# Fitting a nanobody around a tryptophan

A tryptophan in a loop is the landmark of this binding site, with helices running alongside it. It belongs to our target, a bacterial Rap1a immunity protein domain-containing protein, and the binder is a nanobody. All structures and outcomes here are computed rather than measured, reflecting how a model rates each variant's interface.

Target sequence: MKRILAAVVIIMACASNSGAEETFKTVSLSSYLESRDNGGASFELIKSFVNGVADGYSWANIDTEGTWGKQFFCPPEHLAVSRDDYLDILDEYIKRNKGWLADDTPIQPIMIKSLIDEFPCKR

Starting nanobody: QVQLVESGGGLVQAGGTLKLSCAASGSISNLNALAWYRQAPGKQRELVASIISGGLKTYADSVKGRFTISKDNAENTLYLRMNSLKPEDTAVYYCKAGQDIGGESYDYWGQGTQVTVSS

Backbone model:
Amino acid sequence: MKRILAAVVIIMACASNSGAEETFKTVSLSSYLESRDNGGASFELIKSFVNGVADGYSWANIDTEGTWGKQFFCPPEHLAVSRDDYLDILDEYIKRNKGWLADDTPIQPIMIKSLIDEFPCKR
Amino acid sequence: QVQLVESGGGLVQAGGTLKLSCAASGSISNLNALAWYRQAPGKQRELVASIISGGLKTYADSVKGRFTISKDNAENTLYLRMNSLKPEDTAVYYCKAGQDIGGESYDYWGQGTQVTVSS
């Protein structure tokens, strides 16, 4: 009973730290751009996140192609896309769409659109 | 060369709904981007929502979950459906379109429509 009460208190204490509204937090367009301009350790963390997002989309693209014969984007068969290549693709898409992207847009939908735009599937 | 005309603004009570329309003089299917901007008294014009070529939709944090941008290519019309309106949504709302021709980017603006949300 005492250990159960301690666990409940810990849970309630964690819940009380949430503030007025707890929104799902991710890297926004503005956070990405600010970290890129500032550089340093914060940008290294953001680069790792962005590359993880791109890697996830790339593996999902492989799985859907193998399972259903469908791809979201169609890179050339022999192209090895590096971590820096993903960032260049993202940055060029953002540059082309300057003034049309809301600052608090999550980076994930921007990344998948940038990959689709860079590697369009025929049709 | 593209003319944009907004309509659907007006006075509405807080919590209400409005649907703004932006009629274009030409095909919107060939435009690179479409957006709604707004300007409240004493404030700078801000992006509210956009549709970029390829279908990416973006929303300002202040309107996310309440406003929906859409388009109808057959009617050459851009829409903004505004739900759960608040007094701070009071502004002139502008339609914007972007077009790339021969490597040049052209922006077109409408004249604006007033939205007033009473408390």
């Amino acid at each position: 009973m005492k250990r159960i009460l301690a666990a409940v208190v810990i849970i309630m204490a964690c819940a009380s730290n949430s503030g007025a509204e707890e929104t799902f937090k991710t890297v926004s367009l503005s956070s990405y751009l600010e970290s890129r301009d500032n550089g340093g350790a914060s940008f290294e963390l953001i680069k790792s996140f962005v590359n993880g997002v791109a890697d996830g989309y790339s593996w999902a693209n492989i799985d859907t192609e193998g399972t259903w014969g469908k791809q979201f984007f169609c890179p050339p068969e022999h192209l090895a896309v590096s971590r820096d290549d993903y960032l260049d693709i993202l940055d060029e898409y953002i540059k082309r769409n300057k003034g049309w992207l809301a600052d608090d847009t999550p980076i994930q939908p921007i990344m998948i659109k940038s990959l689709i735009d860079e590697f369009p599937c025929k049709r | 060369q593209v003319q944009l005309v907004e309509s659907g603004g007006g006075l509405v009570q807080a919590g209400g709904t409005l649907k703004l329309s932006c009629a274009a003089s030409g095909s919107i299917s060939n435009l690179n981007a479409l957006a709604w901007y707004r300007q409240a008294p004493g404030k700078q014009r801000e992006l509210v929502a956009s549709i970029i070529s390829g279908g990416l939709k973006t929303y300002a944090d202040s309107v996310k979950g309440r406003f929906t941008i859409s388009k109808d290519n057959a009617e050459n019309t851009l829409y903004l459906r505004m739900n759960s309106l608040k007094p701070e949504d009071t502004a002139v709302y502008y339609c914007k379109a972007g077009q790339d021709i021969g490597g040049e980017s052209y922006d077109y603006w409408g004249q604006g429509t007033q939205v007033t949300v009473s408390s």

Numbering runs sequentially along each chain, without an antibody scheme. The tryptophan is the target's Trp100, and the nanobody surrounds it with framework residues and its three binding loops, CDR1, CDR2 and CDR3. Every substitution is made in the nanobody, on the best design so far, which we call the current lead.

## Threonine 58 to asparagine

Thr58, in CDR2, rests against the target's Leu101, Ala102 and Thr105 and hydrogen bonds to the backbone of Ala102. Compared with the starting design, asparagine here is predicted to bind worse.

The model finds no reliable placement for this variant. Asparagine can also hydrogen bond, but it has a different reach and lacks threonine's methyl group, so it may fit this pocket less well. Thr58 stays.

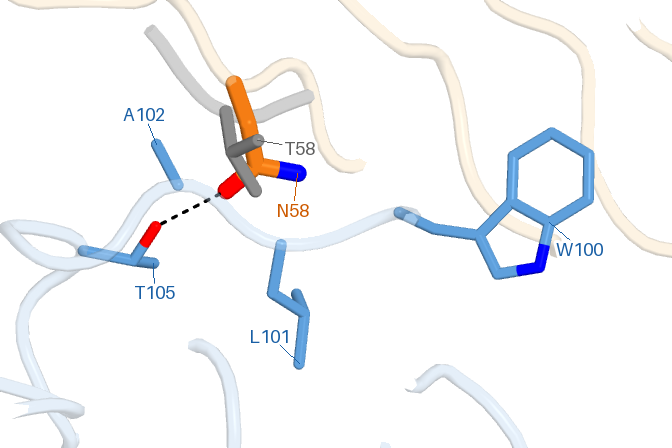
Threonine 58 to asparagine, with the old side chain gray, the new one orange, and the target's Trp100, Leu101, Ala102 and Thr105 blue. Only one of the repeated predictions is pictured each time, with dashes for its possible hydrogen bonds; the text follows the consensus of the predictions, so the two can differ.

## Alanine 33 to lysine

Ala33, in CDR1, sets its small side chain against the target's Trp100. Following the change to lysine, the complex shows greatly improved predicted binding.

Lys33 keeps the tryptophan contact and adds a hydrogen bond to the backbone of the target's Arg96. The likely advantage is length: lysine's hydrocarbon stem can lie along the ring while its amino group reaches a partner that alanine cannot. This design becomes the current lead.

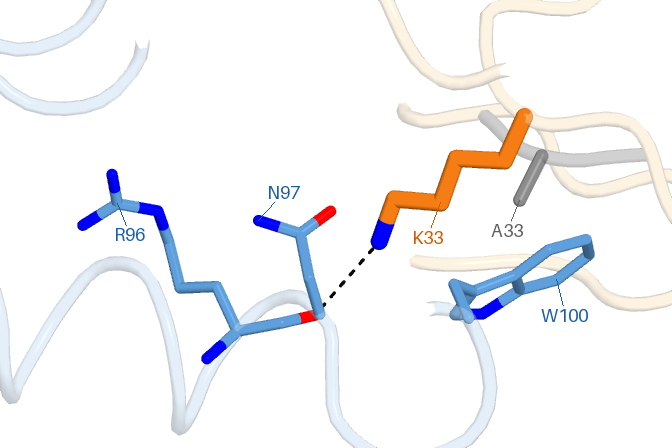
Alanine 33 to lysine, beside the target's Arg96, Asn97 and Trp100.

## Leucine 56 to phenylalanine

Leu56, in CDR2, leans on Pro109, Ile110 and Lys113 in a target helix. With phenylalanine in its place, modelled binding improves.

Phe56 keeps those neighbors and also reaches the target's Leu101, suggesting that the larger ring fills this hydrophobic patch more fully. The gain comes despite losing a backbone hydrogen bond from the nanobody's Gly54 to Lys113 and a salt bridge from its Lys64 to the target's Asp104. Phe56 is carried forward.

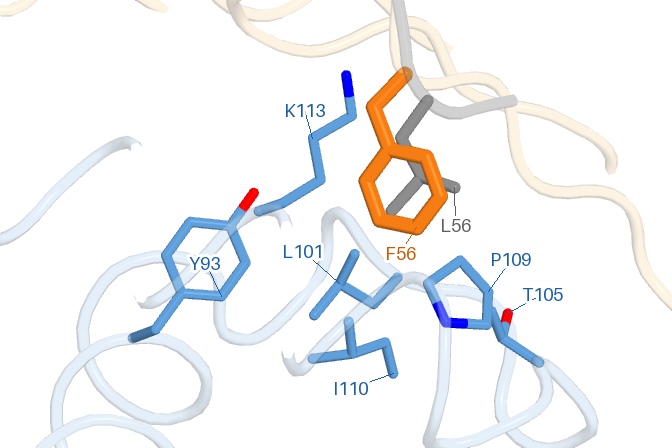
Leucine 56 to phenylalanine, among the target's Leu101, Pro109, Ile110 and Lys113.

## Leucine 34 to methionine

Leu34, in CDR1, only grazes the target's Trp100. Predicted binding with methionine holds about level.

Met34 is just as marginal a contact, so swapping these similarly sized hydrophobic residues probably changes little that the target encounters. The lead keeps Leu34.

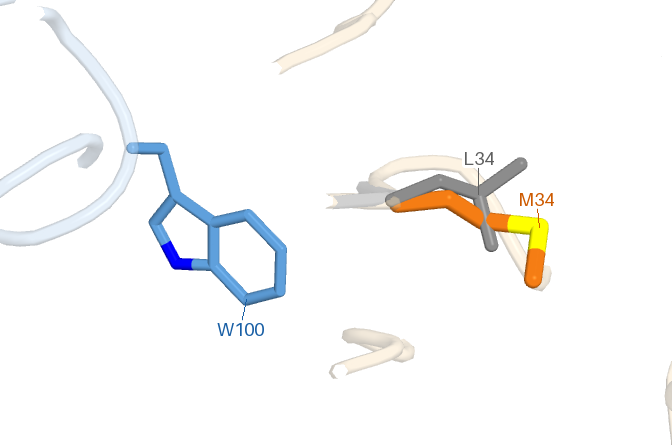
Leucine 34 to methionine, near the target's Trp100.

## Isoleucine 52 to leucine and glycine 54 to tyrosine

Both positions lie in CDR2. In the current lead, Ile52 touches the target's Tyr93, Asn97 and Trp100, while Gly54 just brushes Lys113. The double substitution is predicted to bind better than the lead.

Leu52 trades Tyr93 for Leu101. Tyr54 lies against the target's Ile116 and Asp117, and its backbone restores the hydrogen bond to Lys113, though the nanobody's Thr58 loses contact with Thr105. Wider coverage of the helix is a plausible explanation, but neither substitution is tested alone, so the credit belongs to the pair. Both join the lead.

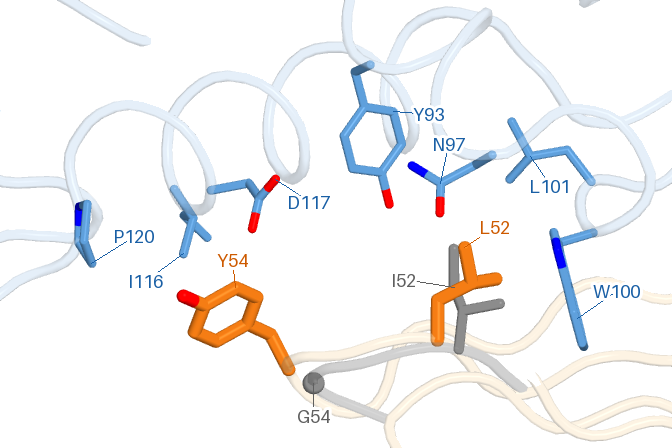
Isoleucine 52 to leucine and glycine 54 to tyrosine, with the target's Tyr93, Asn97, Trp100, Leu101, Ile116 and Asp117.

## Glycine 98 to lysine

Gly98, in CDR3, makes only glancing contact with the target's Trp100. Following the substitution to lysine, the complex shows severely impaired binding in the model.

No dependable pose emerges. There may be no room for a long side chain so near the tryptophan, or the loop may need a backbone shape that glycine adopts most easily. Gly98 remains.

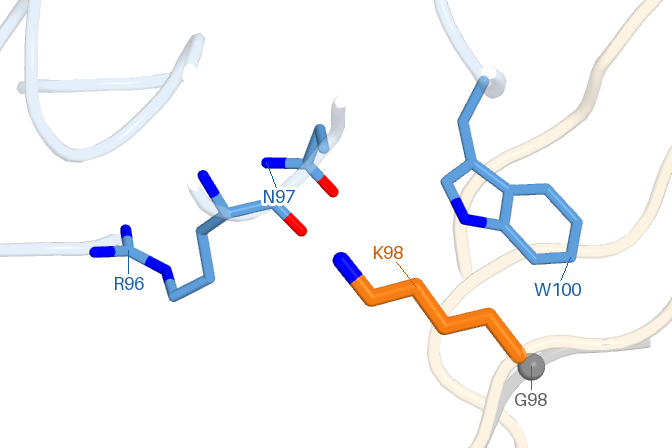
Glycine 98 to lysine, overlaid on the lead's pose near the target's Arg96, Asn97 and Trp100.

## Glutamate 104 to arginine

The nanobody's Glu104, in CDR3, has no consistent contact with the target. When it becomes arginine, predicted binding is essentially unaffected.

Arg104 finds no steady partner either, which likely explains why even a charge reversal goes unnoticed. The lead is unchanged.

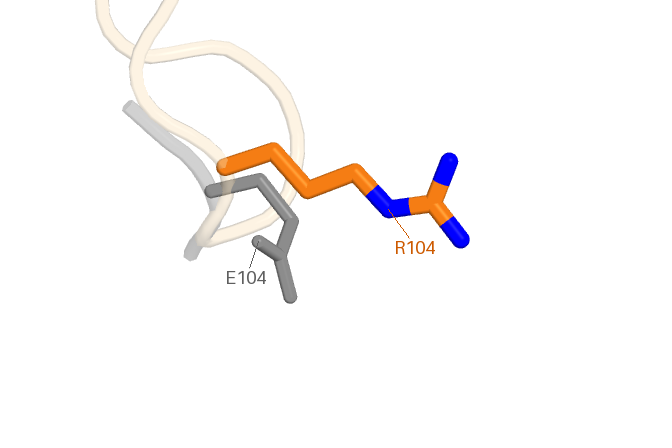
Glutamate 104 to arginine, with no target residue close enough to draw.

## Leucine 52 to tyrosine and tyrosine 54 to phenylalanine

Leu52 nestles among the target's Asn97, Trp100 and Leu101. Tyr54 covers Ile116 and Asp117 and hydrogen bonds through its backbone to Lys113. Computed binding with the two substitutions worsens sharply.

The model cannot settle on a bound arrangement. Tyrosine may be too bulky for a slot that accepts leucine and isoleucine, but the loss of the hydroxyl at position 54 could also matter. Neither change is kept.

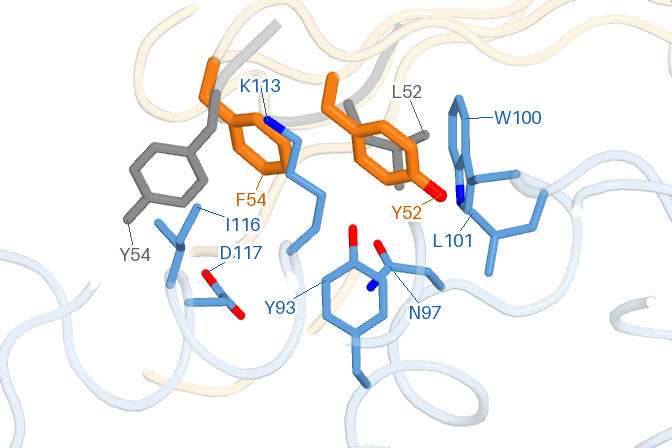
Leucine 52 to tyrosine and tyrosine 54 to phenylalanine, overlaid on the lead's pose by the target's Asn97, Trp100, Leu101, Lys113, Ile116 and Asp117.

## Phenylalanine 56 to glutamine

Phe56 sits in the patch formed by the target's Leu101, Pro109, Ile110 and Lys113. Against the current lead, glutamine is predicted to be far worse.

The variant has no trustworthy pose. Burying a polar amide among mostly nonpolar groups means shedding water with little in return, which is the probable cost here. Phe56 stays.

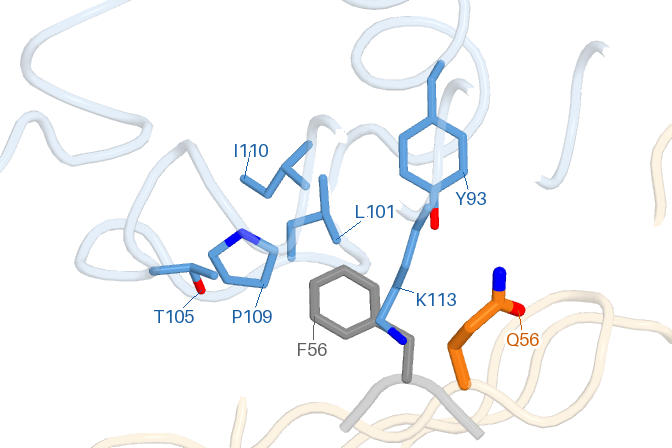
Phenylalanine 56 to glutamine, facing the target's Leu101, Pro109, Ile110 and Lys113.

## Phenylalanine 56 to asparagine

The same ring, spanning the target's Leu101 and the nearby helix, now gives way to asparagine. After this substitution, the complex shows much weaker predicted binding.

Again the placement is uncertain. Leucine works here and phenylalanine works better, while both amides fare badly, so the patch appears to reward hydrophobic bulk. The lead retains its phenylalanine.

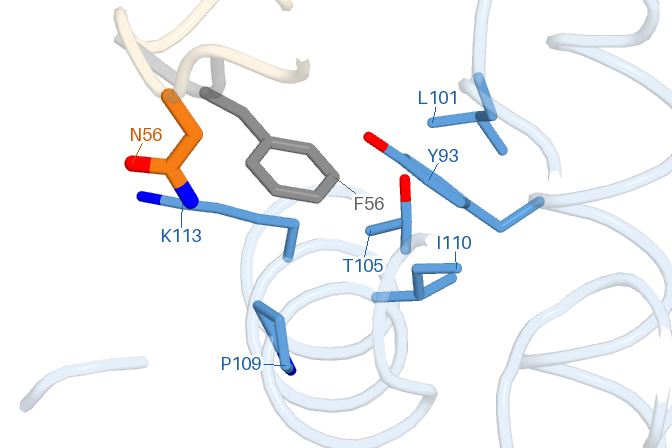
Phenylalanine 56 to asparagine, overlaid on the lead's pose beside the target's Leu101, Pro109, Ile110 and Lys113.

## Leucine 31 to isoleucine and glycine 98 to lysine

Leu31, in CDR1, has no lasting contact with the target, and Gly98 skims its Trp100. With both replaced, modelled binding suffers badly.

No convincing complex forms in the model. Lys98 alone already causes a large drop, so it is the likely culprit, and Ile31 does not rescue it. Both are left behind.

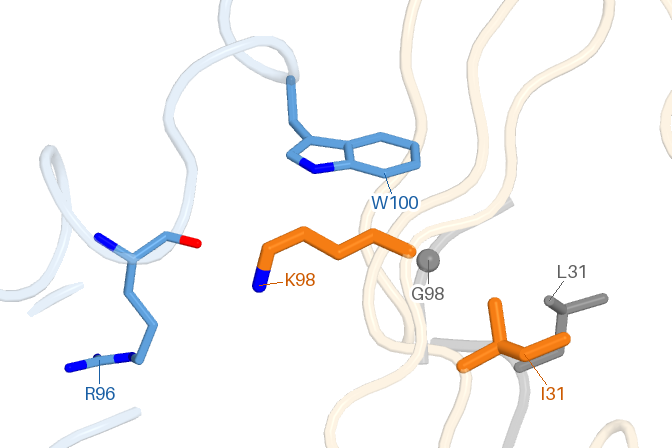
Leucine 31 to isoleucine and glycine 98 to lysine, overlaid on the lead's pose near the target's Arg96 and Trp100.

## Lysine 96 to isoleucine

The nanobody's Lys96, at the base of CDR3, lies against the target's Trp100. Predicted binding with isoleucine falls steeply.

Ile96 still touches the tryptophan, so the contacts alone do not explain the loss. One possibility is that a long, positively charged side chain suits the electron-rich ring in a way that a short, branched one cannot. Lys96 is retained.

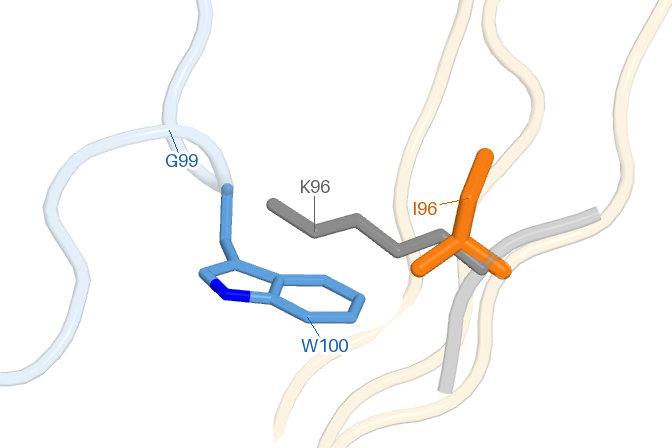
Lysine 96 to isoleucine, next to the target's Gly99 and Trp100.

## Serine 50 to glycine and alanine 97 to serine

Ser50, in CDR2, hydrogen bonds to the backbone of the target's Trp100, while Ala97, in CDR3, hardly meets that residue. Relative to the lead, the pair is predicted to bind worse.

Gly50 has no hydroxyl to make the bond, and both new residues only brush the tryptophan. The nanobody's Thr58 gains contact with Leu101 and a hydrogen bond to Thr105, evidently without making up the difference. The missing serine bond is a reasonable suspect, though Ser97 cannot be ruled out. The lead stands.

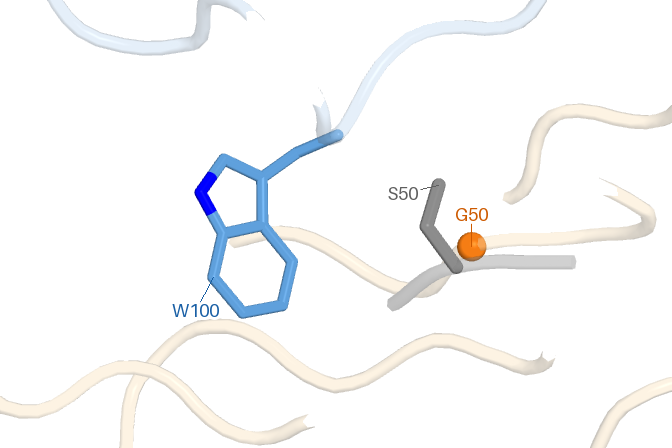
Serine 50 to glycine, beside the target's Trp100.

## Lysine 33 to phenylalanine and glycine 98 to leucine

In the current lead, Lys33 lines the target's Trp100 and hydrogen bonds to Asn97 and the backbone of Arg96. Gly98 sits at the tryptophan's fringe. Following both substitutions, the complex shows heavily impaired computed binding.

The model offers no firm pose. Phenylalanine cannot make lysine's hydrogen bonds, and leucine, like lysine before it, may crowd position 98. Either could account for the drop, and neither is adopted.

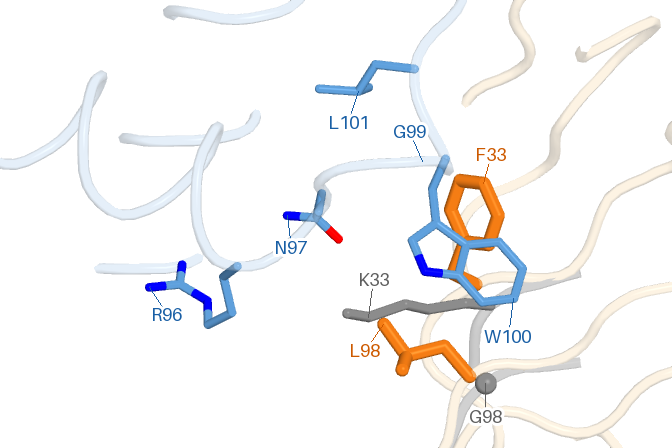
Lysine 33 to phenylalanine and glycine 98 to leucine, overlaid on the lead's pose around the target's Arg96, Asn97 and Trp100.

## Tyrosine 59 to phenylalanine and lysine 96 to arginine

Tyr59, in CDR2, lightly touches the target's Ala102 and Asp104, and the nanobody's Lys96 flanks Trp100. With these two substitutions, expected binding is about the same.

Phe59 remains peripheral. Arg96 keeps the tryptophan contact and adds a hydrogen bond to the backbone of the target's Gly99, with no net benefit for the pair. That fits the idea that length and positive charge matter at position 96. The lead does not change.

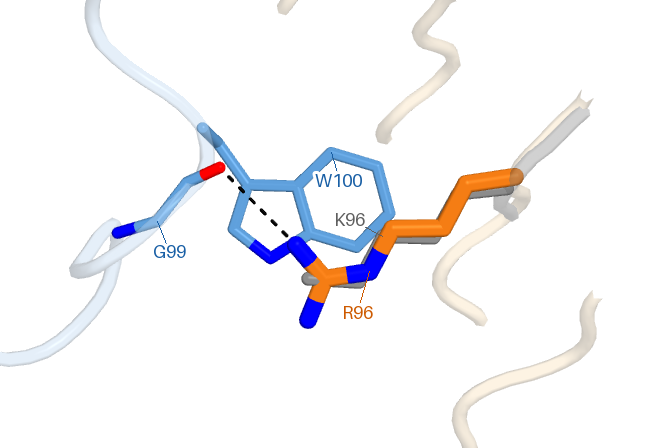
Lysine 96 to arginine, next to the target's Gly99 and Trp100.

## Tyrosine 59 to glutamine

Here Tyr59, with its faint contacts to the target's Ala102 and Asp104, is replaced alone. Predicted binding with glutamine holds roughly steady.

Gln59 grazes the same residues, suggesting that the ring contributes little to the interface. The lead keeps Tyr59.

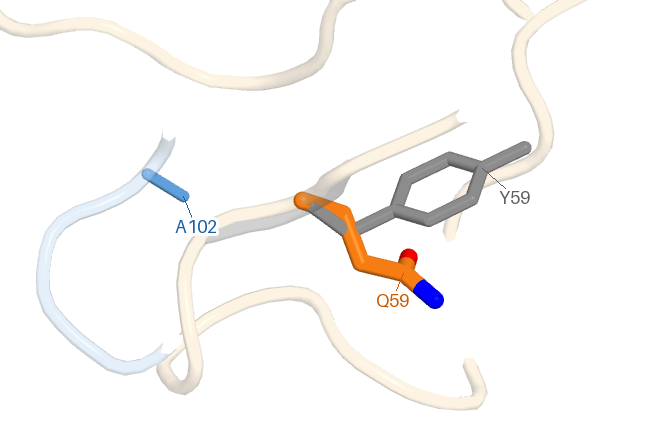
Tyrosine 59 to glutamine, near the target's Ala102.

## What this target wants

The best design carries alanine 33 to lysine, isoleucine 52 to leucine, glycine 54 to tyrosine and leucine 56 to phenylalanine. It is predicted to bind far better than the starting nanobody, with a confidently modelled interface.

Final nanobody: QVQLVESGGGLVQAGGTLKLSCAASGSISNLNKLAWYRQAPGKQRELVASILSYGFKTYADSVKGRFTISKDNAENTLYLRMNSLKPEDTAVYYCKAGQDIGGESYDYWGQGTQVTVSS

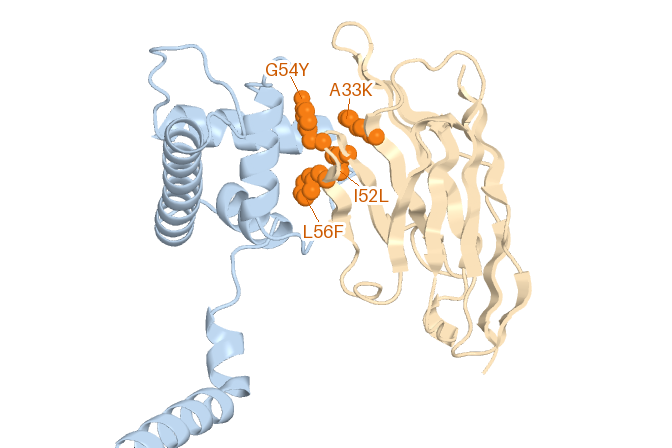
The whole final complex, with the target pale blue, the nanobody pale orange, and side chains that differ from the start as orange spheres.

The predictions favor a snug enclosure for the target's Trp100. The nanobody supplies it with lysine at 33, whose tip reaches the target's Arg96 and Asn97, leucine at 52, and lysine or perhaps arginine at 96. Its Ala35 and Leu47 complete the enclosure but are never varied.

Along the target's loop, the predictions favor keeping the nanobody's Ser50 and Thr58, which hydrogen bond to the backbone. Its Tyr37 and Asp61 also bond to this loop, though their importance is untested. Against the target's helix, the preferred residues are a large hydrophobic side chain at nanobody position 56 and tyrosine at 54, the latter supported only in combination with Leu52.

The changes to avoid in the nanobody are polar amides at 56, asparagine at 58, isoleucine at 96 and large side chains in place of Gly98. An aromatic ring at 33 or 52 is suspect too, although each appears only alongside another substitution. Its positions 34, 59 and 104 tolerate the changes tried but offer no predicted gain.